# Nanobody substitutions against a bacterial DNA methyltransferase

The target is a bacterial adenine-specific DNA methyltransferase, possibly just one domain of it. The site combines an N-terminal loop with neighbouring helices.

Target sequence: MKQQELTAKNLKSALWETLNEVRSGKMEPGQADSVASQAREILRTTNTQLRVAQQSKRPVAVDVINFAEK

Starting nanobody: QVQLQESGGGLVAAGGSLRLSCAASGNTSGLNIMGWYRQAPGKERELVASILYIGLTIYADSVKGRFTISRDNAKNTVYLAMASLKPEDTAVYYCAAGKFPGNLALTRRPSGYDYWGQGTQVTVSS

Backbone model:
């Protein structure tokens, strides 16, 4: 696997690749569901962190900014 | 439940390279994150690099460009290729693995990992 940082852009690409692997029979659908579920939780919790920072008028954590913008 | 075994540590001159390996055994289903932490004497354990089952990586800023993490899912093994080593890299390197924590911040914290190896010493001489 190529070196790609955990960012929103790269996560989207990896999910697309996961879909293609399921379609080609290289990945079992159950494993793909687990990957998708975990990606959803990363995105959901990231959105929660952004909303809390906005409402509390605190800086957004650097890791969240890097994840979302890179 | 899950055992992690590190190998590949040792003594190396500054500017040199080492490759660490960590094999997971036992009930390895659901190990969605694997990685490496290090701890120098008198300092807290810090993230070096981690990699998700799907191949996405997380690096500490201090090692970007010099270290490369990779993972072989079929062998439940994670690797750390270390290049351009500096005396500051001297530490005990610990393999860590976990079920996916579901929180972006936990991917960078020791509390986000369920299993730990015994550690392997890396010493970089000047």
């Amino acid at each position: 696997m190529k070196q790609q940082e955990l960012t929103a852009k790269n996560l989207k690409s990896a999910l697309w690749e996961t879909l293609n692997e399921v379609r080609s029979g290289k990945m079992e659908p159950g494993q793909a569901d687990s990957v998708a579920s975990q990606a959803r939780e990363i995105l959901r919790t990231t959105n929660t962190q952004l909303r809390v920072a906005q409402q509390s008028k605190r800086p957004v954590a650097v890791d969240v900014i890097n994840f979302a913008e890179k | 439940q899950v055992q992690l075994q590190e190998s590949g540590g040792g003594l190396v001159a500054a500017g040199g390279s080492l490759r660490l390996s960590c094999a997971a055994s036992g009930n390895t289903s659901g190990l969605n994150i694997m990685g490496w932490y290090r701890q120098a004497p008198g300092k807290e354990r810090e993230l070096v690099a981690s990699i998700l089952y799907i191949g996405l990586t997380i690096y500490a800023d201090s090692v970007k460009g010099r270290f490369t993490i990779s993972r072989d899912n079929a062998k439940n093994t994670v690797y750390l290729a270390m290049a351009s080593l500096k005396p500051e890299d001297t530490a005990v390197y610990y393999c860590a693995a976990g079920k996916f924590p579901g929180n972006l911040a936990l991917t960078r914290r020791p509390s986000g990992y369920d299993y730990w190896g015994q550690g392997t010493q890396v010493t970089v001489s000047s």

Numbering runs sequentially along each chain, not by an antibody scheme. All structures and binding outcomes here are computed estimates, and none has been measured. The starting nanobody is the first running best.

## CDR2 and the target's N-terminal loop

Problem: Does T57Y give this binder better predicted affinity than the running best has?

Solution: Yes, and it becomes the running best. The binder's Thr57 forms backbone hydrogen bonds with the target's Gln4 and Leu6. Tyr57 keeps that pairing and, though it loses another bond to Gln4, packs against Gln3, Gln4 and Glu5. The binder's Gly55 also pairs with Gln4. The broad ring probably supports this otherwise flexible loop.

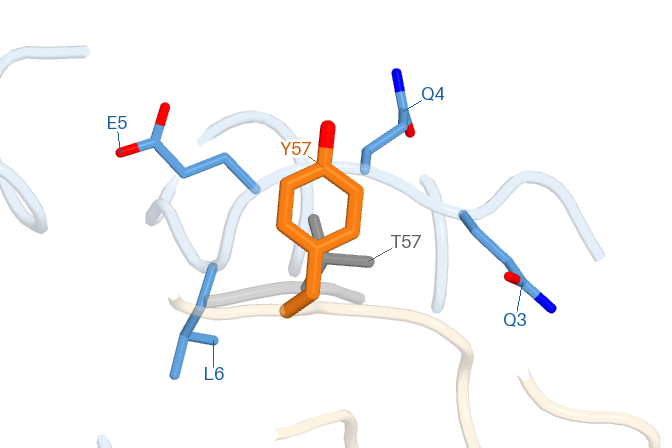
T57Y beside the target's Gln3, Gln4, Glu5 and Leu6, with the old side chain gray, the new one orange and target residues blue. Only one of the repeated predictions is pictured each time, with dashes for its possible hydrogen bonds; some don't hold up in repeat predictions, and the text doesn't count them.

Problem: In which direction, if any, does Y57F move predicted binding?

Solution: Neither, so Tyr57 stays. Phenylalanine makes the same packing contacts and backbone bonds, suggesting that the ring matters and the hydroxyl is dispensable.

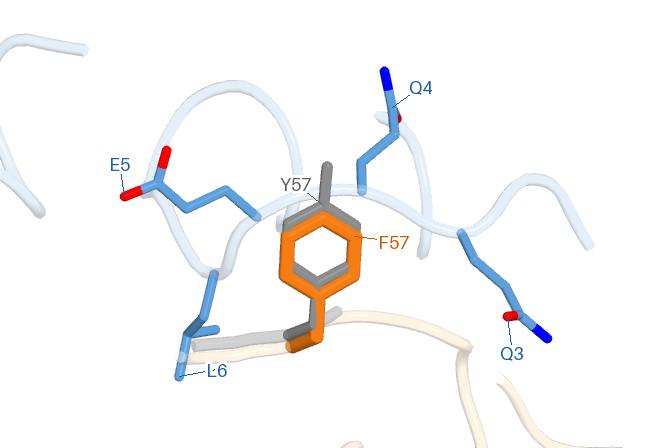
Y57F with the target's Gln3, Gln4, Glu5 and Leu6.

## The CDR loops across the site

Problem: Does G102K improve predicted binding?

Solution: Yes, and it is carried forward. In CDR3, Gly102 makes a backbone hydrogen bond to the target's Thr45, whereas Lys102 only grazes Glu41 and Ile42. The binder's Phe100 also leaves Ile42. These contacts do not explain the gain.

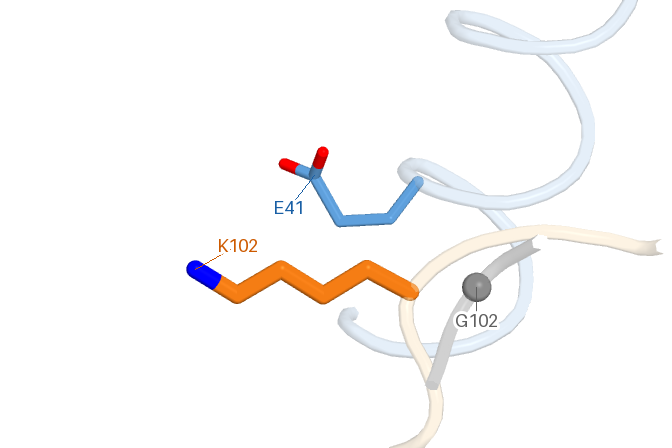
G102K near the target's Glu41.

Problem: Is the target expected to be bound less tightly after N32H/G55Y?

Solution: Yes, far less tightly, and both are dropped. Beforehand, Asn32 in CDR1 rests against the target's Gln38, and Gly55 in CDR2 pairs with Gln4. The variant cannot be placed reliably on the target. Either ring might crowd the interface, but their effects cannot be separated.

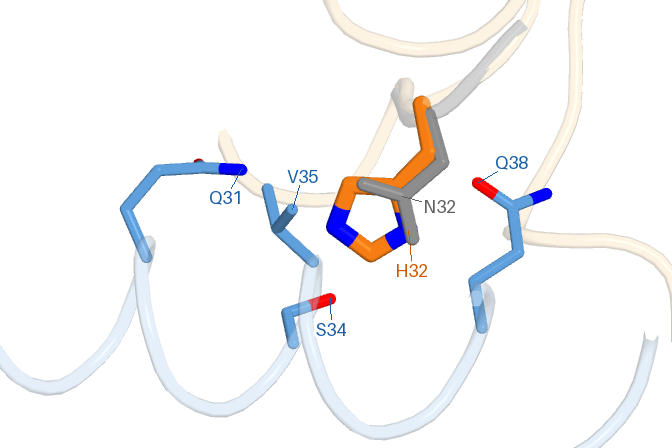
N32H with the target's Gln31, Ser34, Val35 and Gln38, the variant laid onto the earlier design's pose.

Problem: Is Y53L predicted to give a stronger binder, a weaker binder or no change?

Solution: A much weaker binder, so Tyr53 stays. This CDR2 ring lies against the target's Met27, Gln31 and Val35, while leucine finds no stable contact and probably cannot span that surface. The binder's Lys64 also ends up near the target's like-charged Lys70.

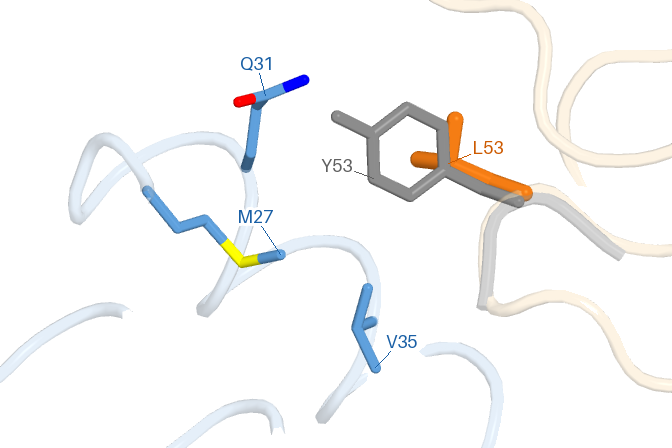
Y53L with the target's Met27, Gln31 and Val35.

Problem: Is Y57R modelled as better, worse or the same for binding?

Solution: Far worse, and it is discarded. Tyr57 covers the target's Gln3 to Glu5, but with arginine no reliable binding arrangement emerges. Despite the acidic Glu5 nearby, a flexible, charged chain seems a poor replacement for the ring.

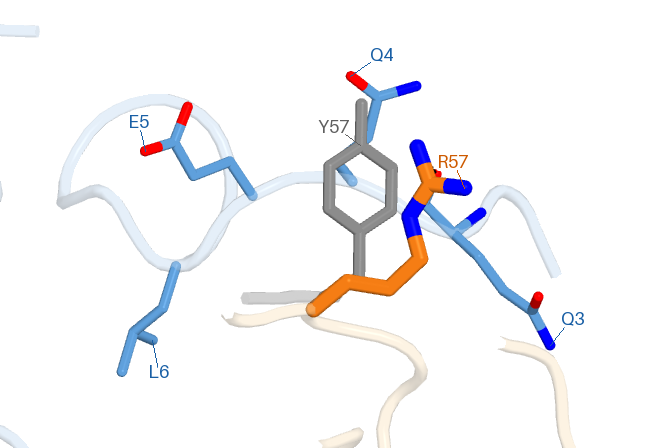
Y57R with the target's Gln3, Gln4, Glu5 and Leu6.

Problem: Does N103S give better predicted affinity than the running best has?

Solution: Yes, and Ser103 is kept. Both asparagine and serine at this CDR3 position touch the target's Thr45. The smaller side chain may fit more easily, but the contacts reveal no cause.

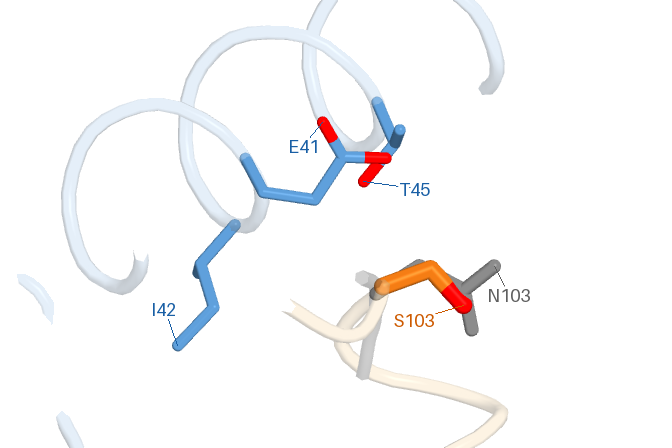
N103S with the target's Glu41, Ile42 and Thr45.

Problem: Which way, if at all, does computed binding shift with G30I?

Solution: Sharply downward, so Gly30 stays. Its backbone in CDR1 hydrogen-bonds to the target's Gln31 and Ser34, whereas Ile30 holds no lasting contact. The binder's Pro101 and Lys102 lose helix contacts too, despite gains elsewhere. A branched side chain may prevent the close approach that glycine allows.

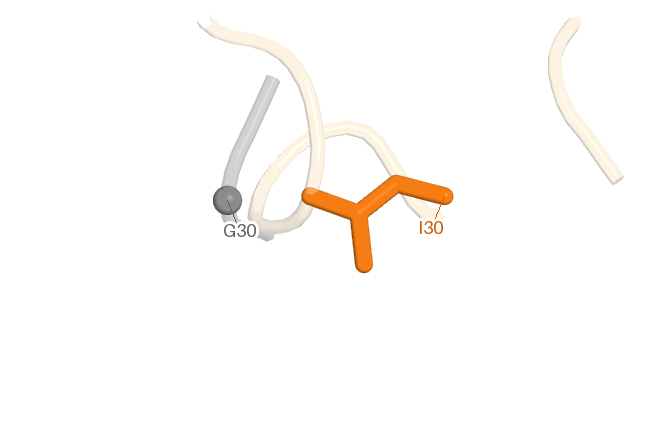
G30I, with the old binder laid onto the new pose and no target residue close enough to draw.

Problem: Does G55Q/P101V improve predicted binding?

Solution: Yes, and both enter the running best. Gln55 keeps glycine's backbone pairing with the target's Gln4, adds packing against Met1 and Gln3, and hydrogen-bonds to Gln3. Val101 trades proline's packing on Ser37 and Glu41 for a backbone hydrogen bond to Gln38, while the binder's Phe100 settles against Ser37 and Gln38. This design alone cannot divide the credit.

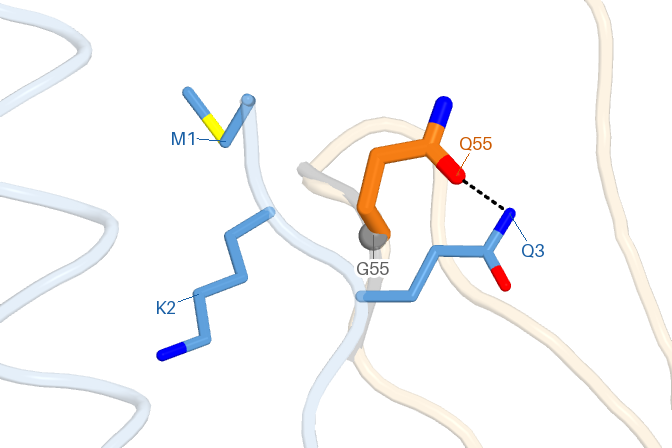
G55Q with the target's Met1, Lys2 and Gln3.

## CDR2 between loop and helices

Problem: Is the target expected to be bound less tightly after I54L?

Solution: No, about equally tightly, and Ile54 stays. Both isomers nestle against the target's Met1, Ala14 and Val35. This hydrophobic patch apparently accepts either branching pattern.

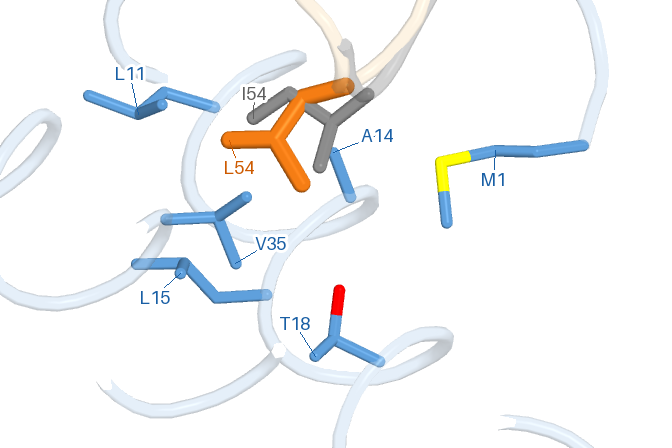
I54L with the target's Met1, Leu11, Ala14, Leu15, Thr18 and Val35.

Problem: Does Y57A count as a stronger binder, a weaker binder or no change in the predictions?

Solution: A weaker binder, and it is set aside. Alanine keeps the backbone bonds to the target's Gln4 and Leu6 but loses the ring's packing. The binder's Gln55 also loses its pairing with Gln4, so the ring may steady its neighbours. A new salt bridge from the binder's Lys64 to Glu5 does not compensate.

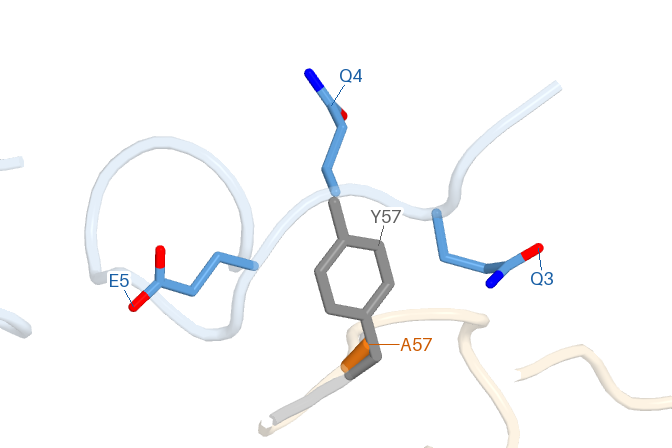
Y57A with the target's Gln3, Gln4 and Glu5.

Problem: Is the Y57T reversion predicted to bind better, worse or the same?

Solution: Worse, so Tyr57 remains. Threonine regains its extra hydrogen bond to the target's Gln4, and the Lys64 salt bridge forms here too. However, the ring's packing disappears, along with the bonds from the binder's Gln55 to Gln3 and Gln4. Aromatic coverage again seems more valuable.

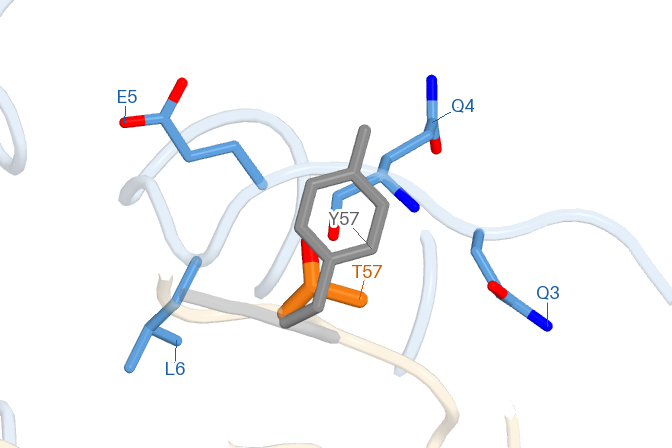
Y57T with the target's Gln3, Gln4, Glu5 and Leu6.

## CDR3, CDR2 and the helical surface

Problem: Does K102Q give better predicted affinity than the running best has?

Solution: No, about equal affinity, and Lys102 stays. Both side chains merely brush the target's Glu41 and Thr45. Positive charge therefore seems unnecessary, and lysine's earlier gain may come from replacing a flexible glycine.

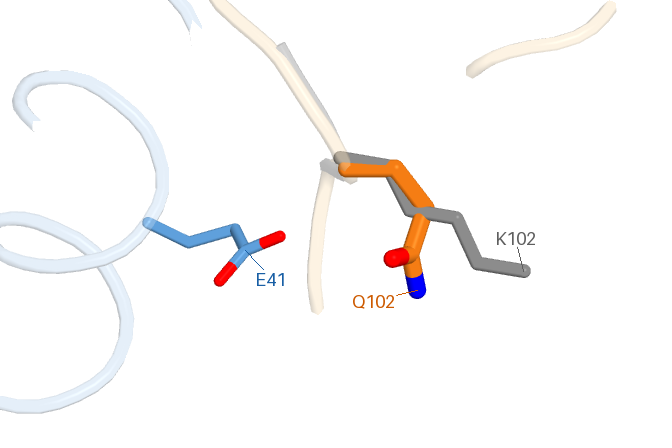
K102Q near the target's Glu41.

Problem: In which direction, if any, does V101P move predicted binding?

Solution: Downward, so Val101 stays. Proline again packs on the target's Ser37 and Glu41, and the backbone bond to Gln38 passes from binder residue 101 to Lys102. Phe100 loses its packing on all three target residues. This isolates a benefit of valine, plausibly because proline's constrained backbone displaces the neighbouring phenylalanine.

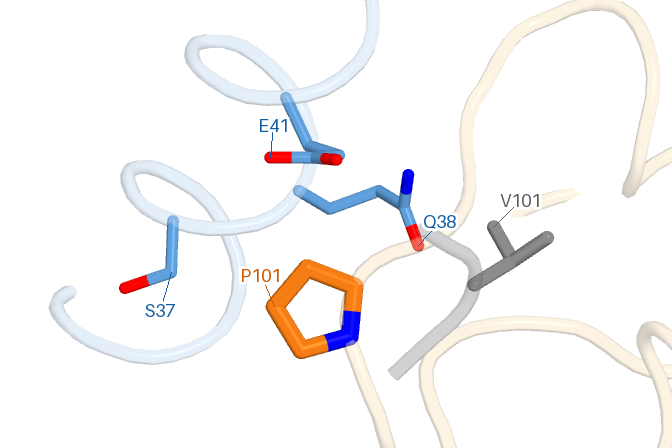
V101P with the target's Ser37, Gln38 and Glu41, the old binder laid onto the new pose.

Problem: Does Y53D improve predicted binding?

Solution: No, it makes it far worse and is dropped. Tyr53 covers the target's Gln31 and Val35, while aspartate makes no consistent contact. The binder's Ile54 and Leu56 also lose Ala14. As with leucine, the missing ring is a likely cause, and a charge beside Val35 may add to the cost.

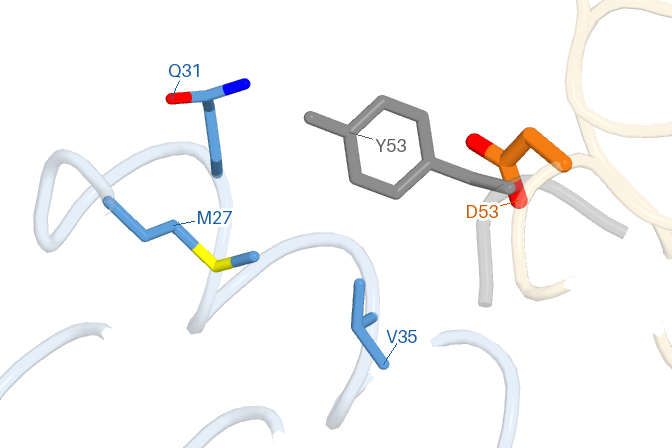
Y53D with the target's Met27, Gln31 and Val35.

Problem: Is the target expected to be bound less tightly after L104S?

Solution: Yes, much less tightly, so Leu104 stays. It sits against a hydrophobic cluster formed by the target's Leu6, Val64 and Phe67. Serine fails to hold any contact and is probably too small and polar for this patch. The binder's Leu52 also loses Leu6.

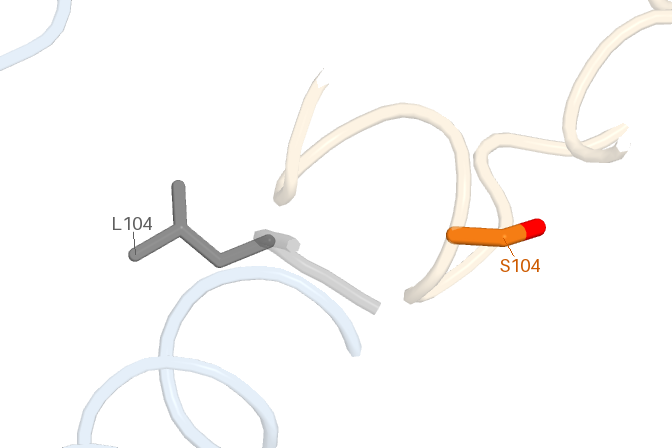
L104S, with the old binder laid onto the new pose and no target residue close enough to draw.

Problem: Is F100L predicted to give a stronger binder, a weaker binder or no change?

Solution: Essentially no change, and Phe100 stays. Leucine packs against the same target residues, Ser37, Gln38 and Glu41, suggesting that nonpolar bulk suffices here without a ring.

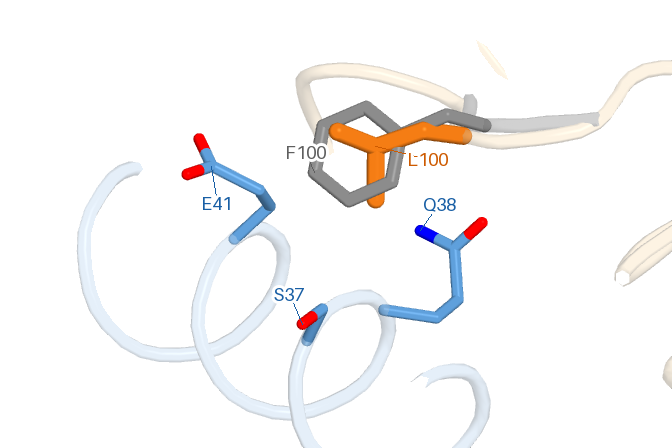
F100L with the target's Ser37, Gln38 and Glu41.

## The whole interface

The best design carries G55Q/T57Y/P101V/G102K/N103S. It is predicted to bind far better than the starting nanobody, with a confidently modelled interface.

Final sequence: QVQLQESGGGLVAAGGSLRLSCAASGNTSGLNIMGWYRQAPGKERELVASILYIQLYIYADSVKGRFTISRDNAKNTVYLAMASLKPEDTAVYYCAAGKFVKSLALTRRPSGYDYWGQGTQVTVSS

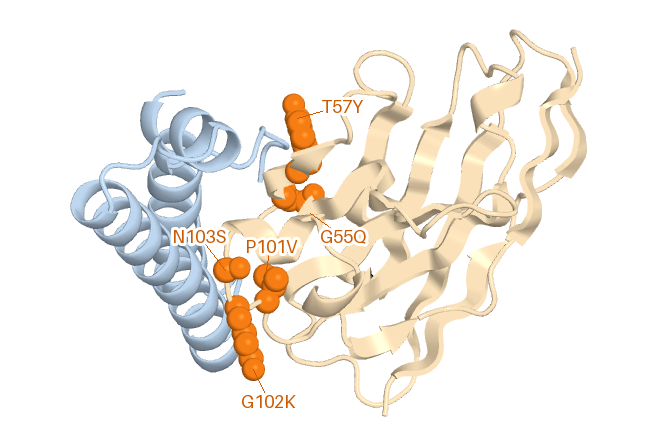
The final complex, with the target pale blue, the binder pale orange and side chains that differ from the start as orange spheres.

The predictions favor a CDR2 that pairs its backbone with the target's Gln4 and Leu6, supported by tyrosine or phenylalanine at binder position 57. Gln55 adds contacts there, though its own benefit is not established. On the helices, they favor Tyr53 against the target's Gln31 and Val35, isoleucine or leucine at 54, and Leu104 against Leu6, Val64 and Phe67. Elsewhere in CDR3, they favor phenylalanine or leucine at 100, valine at 101, lysine or glutamine at 102, and serine at 103.

They argue against losing the ring at binder position 53 or 57, placing a small polar residue at 104, restoring proline at 101, replacing Gly30 with a bulky residue, and combining His32 with Tyr55.